Designing a minibinder against IscR

An arginine on a loop is the most distinctive residue of this site: the starting binder meets it with a tryptophan, an aspartate and a glutamate at once. It belongs to a bacterial DNA-binding transcriptional regulator of the IscR family, and our binder is a 71-residue miniprotein. Structures and outcomes here all come from computation, with predicted interface scores standing in for measured affinities.

Target: MSANSRLTVAVHILSWMALVARKRADPVTSERIALSVNTNPVVIRRTLGLLHKAGLVRSHRGVNAGWTLAKSAAAITLRDVSAALEQEGPFGLHASPPNPGCPVGRGIQPALSRVYGSLDHLIQQHLARTTIEQVLADTLSMTPGSNGI

Starting binder: SGEGRREFKEKLKELREEQKKVPNADARKMIFHLLDDYEFEFDNGEDWTDDDFYELLREMIRDIQYVLENQ

Modelled complex:
Amino acid sequence: MSANSRLTVAVHILSWMALVARKRADPVTSERIALSVNTNPVVIRRTLGLLHKAGLVRSHRGVNAGWTLAKSAAAITLRDVSAALEQEGPFGLHASPPNPGCPVGRGIQPALSRVYGSLDHLIQQHLARTTIEQVLADTLSMTPGSNGI
Amino acid sequence: SGEGRREFKEKLKELREEQKKVPNADARKMIFHLLDDYEFEFDNGEDWTDDDFYELLREMIRDIQYVLENQ
Repeated sequence: MSANSRLTVAVHILSWMALVARKRADPVTSERIALSVNTNPVVIRRTLGLLHKAGLVRSHRGVNAGWTLAKSAAAITLRDVSAALEQEGPFGLHASPPNPGCPVGRGIQPALSRVYGSLDHLIQQHLARTTIEQVLADTLSMTPGSNGI
Repeated sequence: SGEGRREFKEKLKELREEQKKVPNADARKMIFHLLDDYEFEFDNGEDWTDDDFYELLREMIRDIQYVLENQ
């Protein structure tokens, strides 16, 4: 299993949008966001789509086409962002059902699902403690001499 | 006018049929999700002009082409 960076990318998008919003209210394009994240614009577009469906960003058309935050950065927790994404937990069950002729084979997946579900709840509770505003503040404090944009 | 809305809707329908025929499984799946995302934007375009729908259509085609060229 490899680490997935979907939450990191989404948090980067929202943090960058929060920083830009301090300076101007105009919507930002997915192309500008993609330059900051340094990834292909389709990944950015897909991520913005998920955030839009969750009500975390707004889409704009016309002369000032682009994206804006739909909520204050201080009102968006990392749990909100995680819920907007199609996240899987770090631990998967067997790809195929285990041997049903064995008592361990019959019981192991439901037993481990309870353990993994409990861990997921703890992870989500921890993510709820941090907002996009806080991530942005921490990010800027760790980049001495940064111009921000 | 409604011309932009109608053209987008027709192209979306065409692209959904073409998406099913994409041989590469990862590209097929990515395009499926992109089409859903663009349909969501379309459904939320109540006050959009024809030019807004043409812009959305152009963006959808561009993103699909990018996926196909980089599979």

That arginine is the target's R61. The target also presents a helical face with a hydrophobic spot, V42, and three positive charges, R45, R46 and K53. The binder engages the site through helices 2 and 3 and the loop between them. Every swap is in the binder, and each mutant is made from and compared with the working design, the best so far.

1. Q: What do L34M, D36E and V67A do together? A: Predicted affinity decreases sharply. In the working design, the binder's L34 (helix 2) and V67 (helix 3) both rest against target V42, while its D36 grazes target K53. The mutant cannot be placed reliably, so its contacts are unknown. A more flexible methionine and a smaller alanine may loosen the hydrophobic cover over the valine.

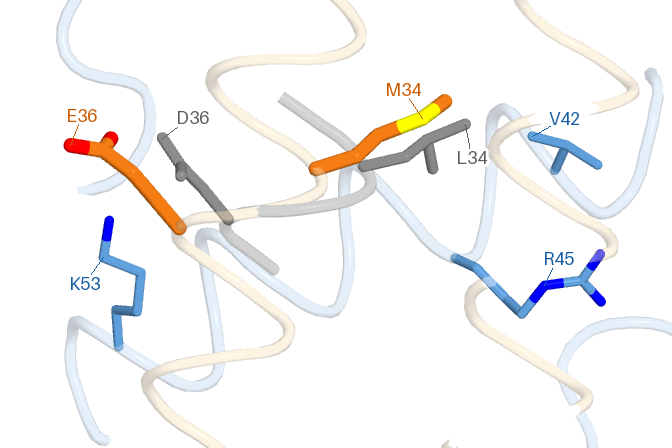
L34M and D36E near target V42, R45 and K53, with old side chains in gray, new ones in orange and target residues in blue. In every panel, a dashed line is a polar contact in that particular model; some don't hold up in repeat predictions, and the text doesn't count them.

2. Q: How about D63H and V67I, both in helix 3? A: This mutant badly underperforms in silico. The binder's D63 lies against target V42 and R45, and its V67 against the same valine. No dependable pose emerges after the swaps. Histidine removes a negative charge beside an arginine, and isoleucine adds bulk, so either could be responsible.

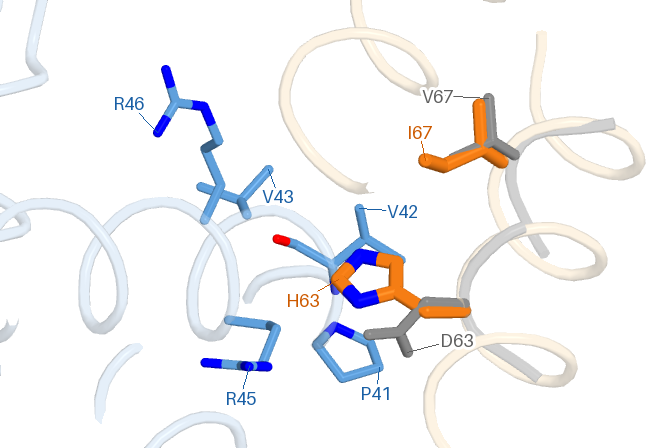
D63H and V67I, overlaid on the working design's pose, near target V42, R45 and R46.

3. Q: What happens with D37E and Y66F? A: The pair is expected to reduce affinity greatly. The binder's D37, in helix 2, forms salt bridges with both target R46 and K53, and its Y66, in helix 3, covers target N40, P41 and V42. One swap lengthens the acid and the other removes a hydroxyl. The mutant's binding mode is uncertain, but the double bridge may depend on aspartate's exact reach.

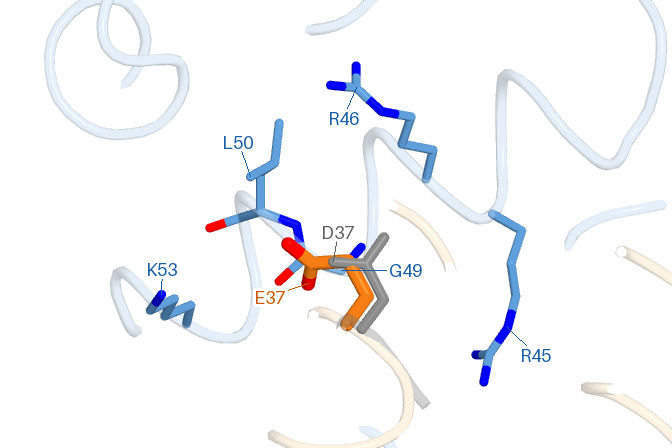
D37E near target R45, R46 and K53.

4. Q: And the aromatic swaps Y38W and W48Q? A: The mutant is inferior by the score. The binder's Y38, in helix 2, only brushes target R45 at this stage, while W48, in the binder's loop, leans on target R61. The new contacts cannot be established. Aromatic rings make good partners for arginine, so losing the loop's ring is one plausible cost.

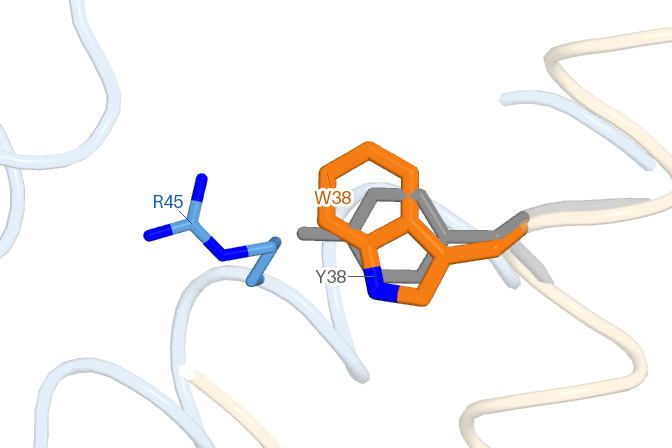
Y38W beside target R45.

5. Q: Where do M30V, Y38R and D63P lead? A: Predicted affinity is much lower, and no trustworthy pose remains. Valine shortens the binder's M30, a helix 2 contact with target V42. Arginine at binder position 38 brings a positive charge near target R45. Proline replaces the acid lying against target V42 and R45, and may distort helix 3. All three are suspects.

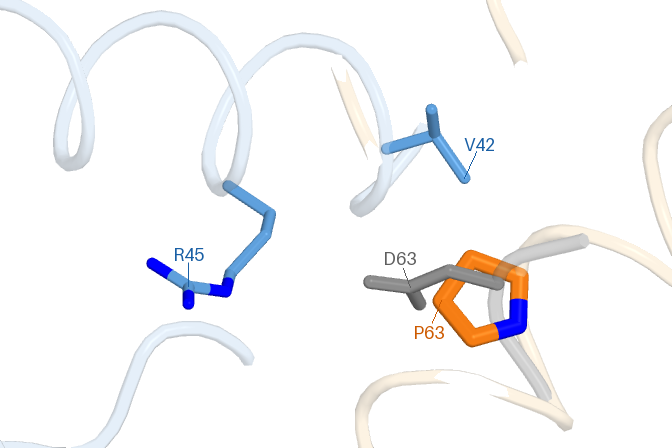
D63P, overlaid on the working design's pose, near target V42 and R45.

6. Q: What about Q19Y and K21D in helix 1, with Q65E in helix 3? A: Predicted affinity is essentially unchanged. None of these positions keeps up a contact with the target, before or after, which may explain the indifference. The starting binder remains the working design.

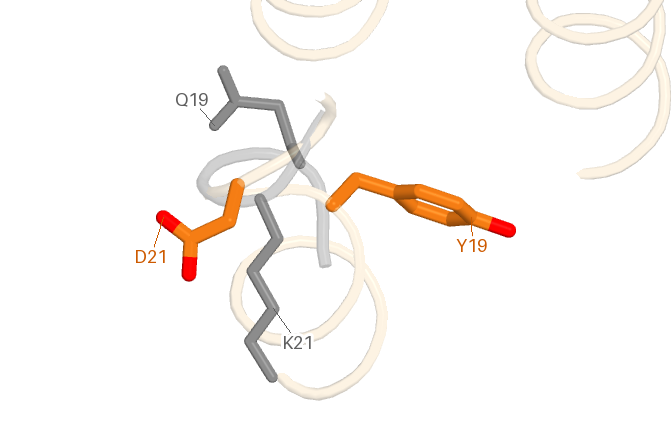
Q19Y and K21D, with no target residue close enough to be drawn.

7. Q: What comes of N44Q in helix 2 and I61V in helix 3? A: The mutant outperforms the working design in silico. The binder's N44 had no lasting target contact, and the longer glutamine just reaches target H52. Binder position 61 stays out of contact. Meanwhile, the binder's E41 gives up a hydrogen bond to target H52 and gains a salt bridge with target R61. That exchange may supply the benefit, though it cannot be traced to either swap. Both are carried forward.

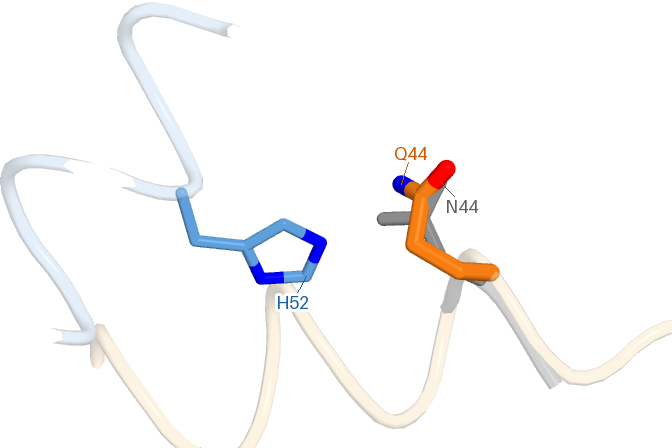
N44Q beside target H52.

8. Q: How do H33L and E55Q fare? A: Predicted affinity increases. In helix 2, the binder's L33 still lies along target R46 but lacks the histidine's hydrogen bond. In helix 3, its E55 only skimmed target R61, G62 and A65, whereas Q55 hydrogen-bonds to R61 and the backbone of G62. An amide can both donate and accept hydrogen bonds, which may suit this loop. Although the binder's D63 loses touch with target V42, both swaps join the working design.

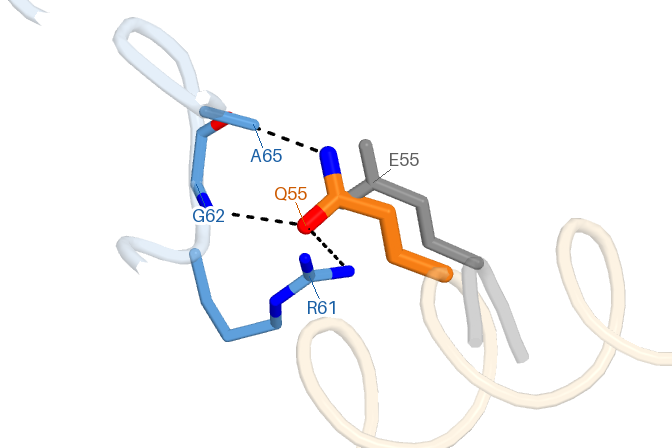
E55Q near target R61, G62 and A65.

9. Q: What if F40D and Q55D add two acids? A: The result is far inferior by the score. The binder's F40, in helix 2, spanned target H52 and K53, and D40 trades that packing for a salt bridge with the lysine. The short D55 loses both of glutamine's hydrogen bonds and hardly reaches target R61. The binder's D63 regains target V42, but the gains apparently fall short of replacing the ring and the amide.

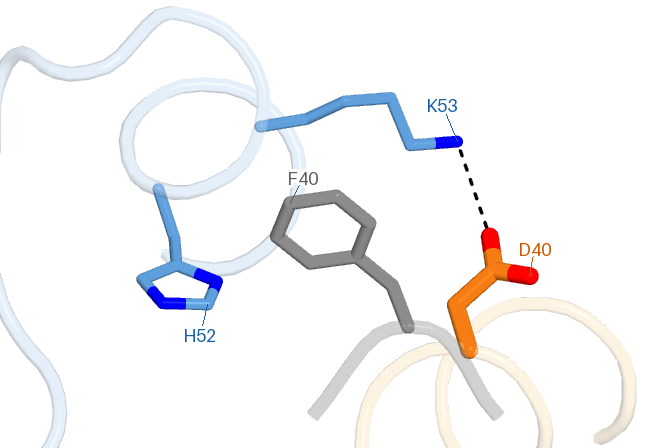
F40D near target H52 and K53.

10. Q: What is the effect of Y38F, W48T and L56V? A: Predicted affinity drops steeply. By now the binder's Y38 both lies against target R45 and hydrogen-bonds to it, and phenylalanine lacks the hydroxyl. The other swaps shrink the binder's W48, which rests on target R61, and L56 in helix 3, which grazes it. The mutant's placement is unresolved, but it could be losing support at both arginines.

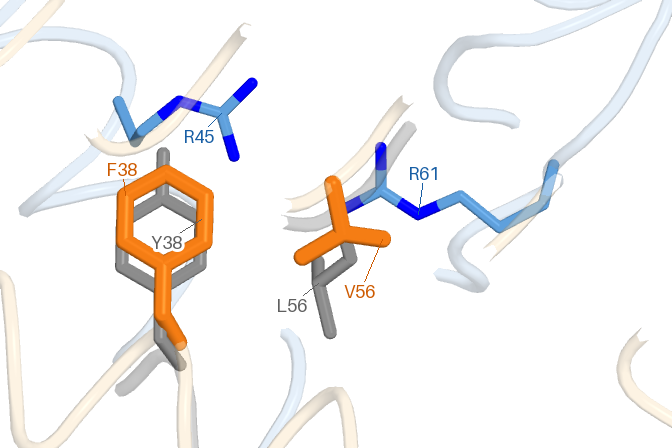
Y38F and L56V near target R45 and R61.

11. Q: How does the binder take D36V with Q55L? A: It underperforms in silico by a wide margin, with no reliable pose. The binder's D36, in helix 2, has only a faint contact with target K53. Its Q55 hydrogen-bonds to target R61 and G62, which a leucine side chain cannot do. That seems the likelier problem, although valine is also a poor helix former.

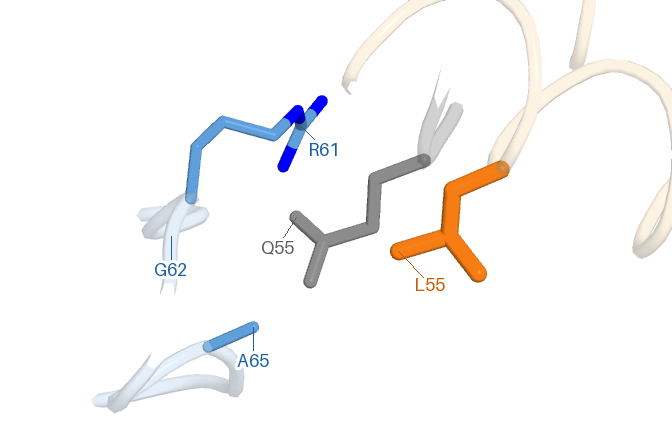
Q55L near target R61, G62 and A65.

12. Q: And Q55L paired with D52I? A: These swaps are expected to reduce affinity substantially. The binder's D52, in helix 3, sits against target R61, so two polar neighbors of that arginine become hydrocarbon. The resulting contacts are uncertain. Both leucine mutants fit the idea that this target loop prefers polar partners, but neither tests the leucine alone.

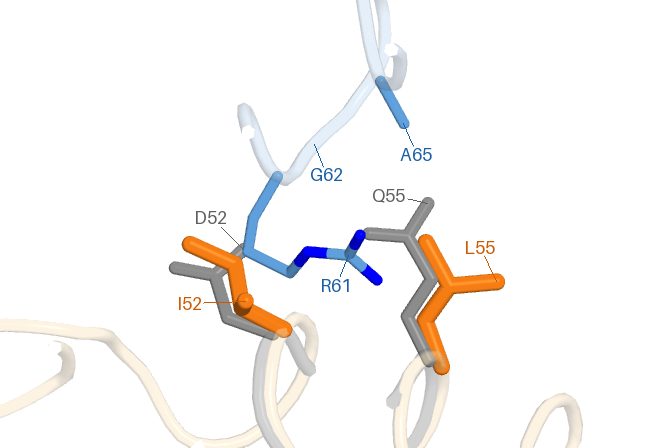
Q55L and D52I, overlaid on the working design's pose, near target R61, G62 and A65.

13. Q: What follows from D37Q and E41F in helix 2? A: Predicted affinity is far lower. The binder's D37 bridges target R46 and K53, while its E41 now bridges target R45 and R61 and hydrogen-bonds to S59 on a target strand. No convincing pose is found for the mutant. Neutral side chains cannot form those salt bridges, a likely reason for the loss.

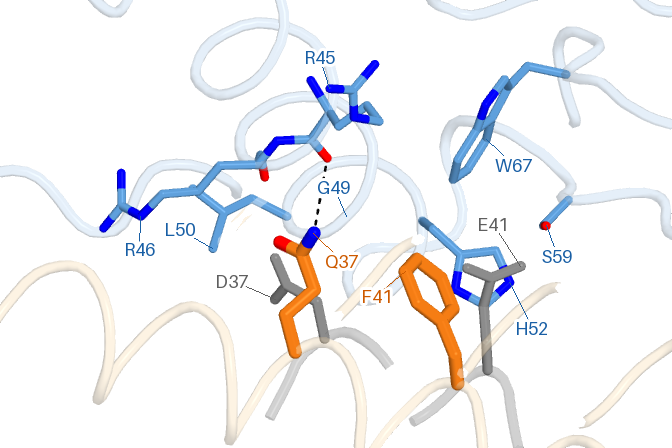
D37Q and E41F near target R45, R46, H52 and S59.

14. Q: What about D37L and E41H at the same positions? A: This pair is also heavily inferior by the score, and its pose is just as uncertain. Leucine is nonpolar, and histidine can hydrogen-bond but offers the target's arginines no negative charge. Together the two mutants suggest that at least one of these acids is hard to replace.

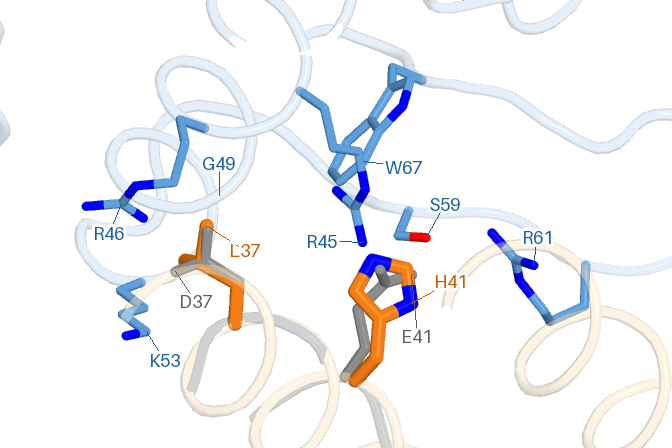
D37L and E41H, overlaid on the working design's pose, near target R45, R46, K53 and R61.

15. Q: What do K21G, L33D and E46D bring? A: They are expected to enhance affinity. The binder's D33 keeps the leucine's packing against target R46 and adds a salt bridge to it. Binder positions 21 (helix 1) and 46 (loop) have no persistent target contact in either form. The new charge pair is the most direct explanation, though it is not tested alone. All three swaps enter the working design.

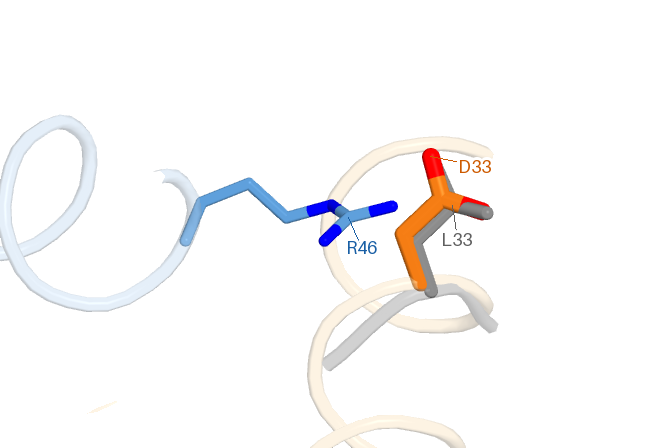
L33D beside target R46.

16. Q: How do D33R and E41L compare? A: Predicted affinity decreases drastically. Arginine puts a like charge where the binder's D33 paired with target R46. Leucine cannot reproduce E41's salt bridges to target R45 and R61 or its hydrogen bond to target S59. Without a credible pose, repulsion and lost pairing remain inferences.

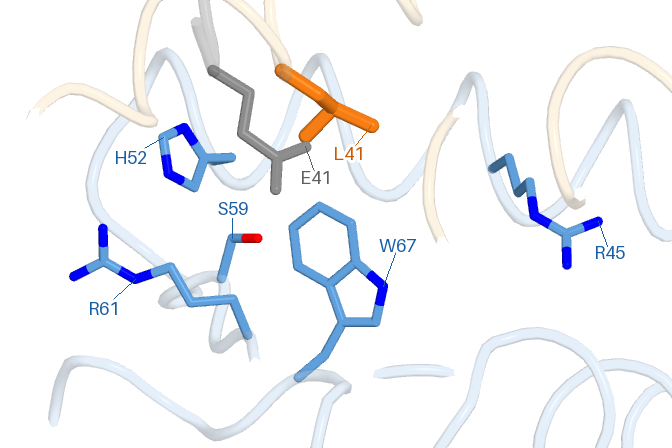
E41L near target R45, H52, S59 and R61.

17. Q: What if D33L and Q44N restore two earlier residues? A: The mutant underperforms in silico. The binder's L33 retains contact with target R46 but loses the salt bridge, and the shorter N44 gives up the light touch on target H52. This supports the value of aspartate at binder position 33, with the caveat that position 44 changes too.

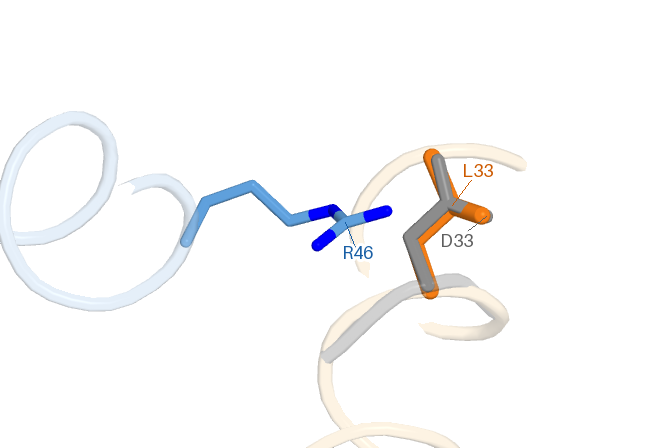
D33L beside target R46.

18. Q: What results from K13E, W48Y and Q55E? A: Predicted affinity is much lower. Binder position 13, in helix 1, stays clear of the target, and Y48 rests on target R61 as the tryptophan did. E55 gains a salt bridge to that arginine but loses glutamine's hydrogen bonds, including the one to the target's G62 backbone. Elsewhere, the binder's D63 picks up packing on target R45, but its Y38 loses its hold there and its M30 leaves target V42. The interface may have shifted, and no single swap can be blamed.

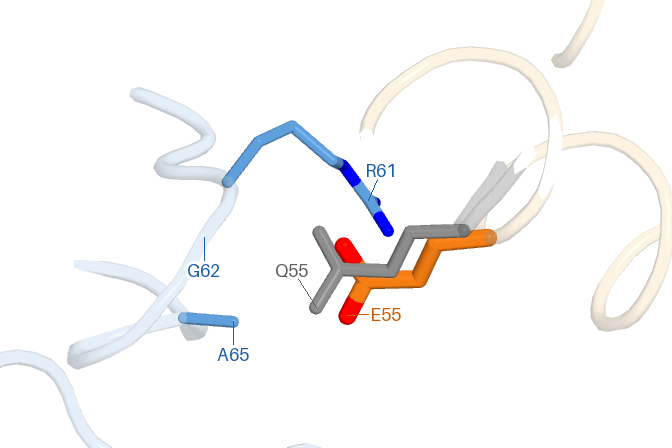
Q55E near target R61, G62 and A65.

The best design overall is mutant 15, which carries K21G, H33D, N44Q, E46D, E55Q and I61V relative to the start. Its interface is confidently modelled, and its predicted affinity is far higher than the starting binder's.

Final binder: SGEGRREFKEKLKELREEQKGVPNADARKMIFDLLDDYEFEFDQGDDWTDDDFYQLLREMVRDIQYVLENQ

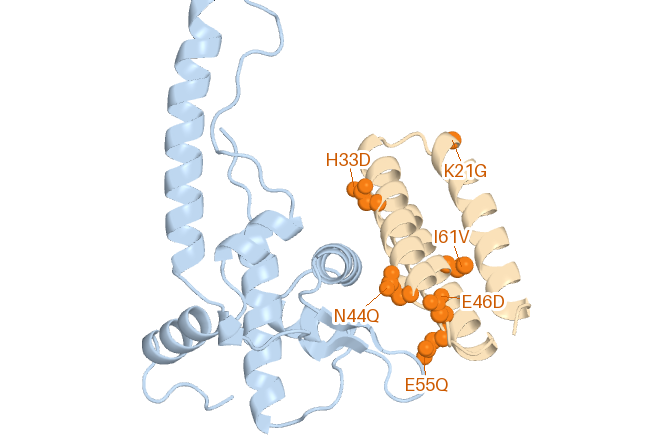
The final complex, with the target in pale blue, the binder in pale orange and side chains that differ from the start as orange spheres.

What does this target want? Since every mutant combines swaps, the evidence for any one position is indirect. The predictions favor well-placed acids against its positive charges: binder D33 and D37 at target R46, with D37 also reaching target K53, and binder E41 between target R45 and R61. The binder's D63, E59 and R62 add salt bridges to target R45, R61 and E31 respectively, though the last two are never varied.

They also favor a hydrophobic cover over target V42 from the binder's M30, L34, Y66 and V67, with aromatic rings elsewhere: binder Y38 at target R45, F40 across target H52 and K53, and W48 on target R61. At the target's R61 and G62 loop, the preferred partner is a hydrogen-bonding glutamine at binder position 55, with D52 alongside.

The predictions argue against removing the central acids, facing the target's arginines with positive charges, resizing the side chains around its valine or putting proline in helix 3. They also discourage trading a ring or an amide for an acid simply to add a salt bridge, since the mutants that do so score far lower despite forming one.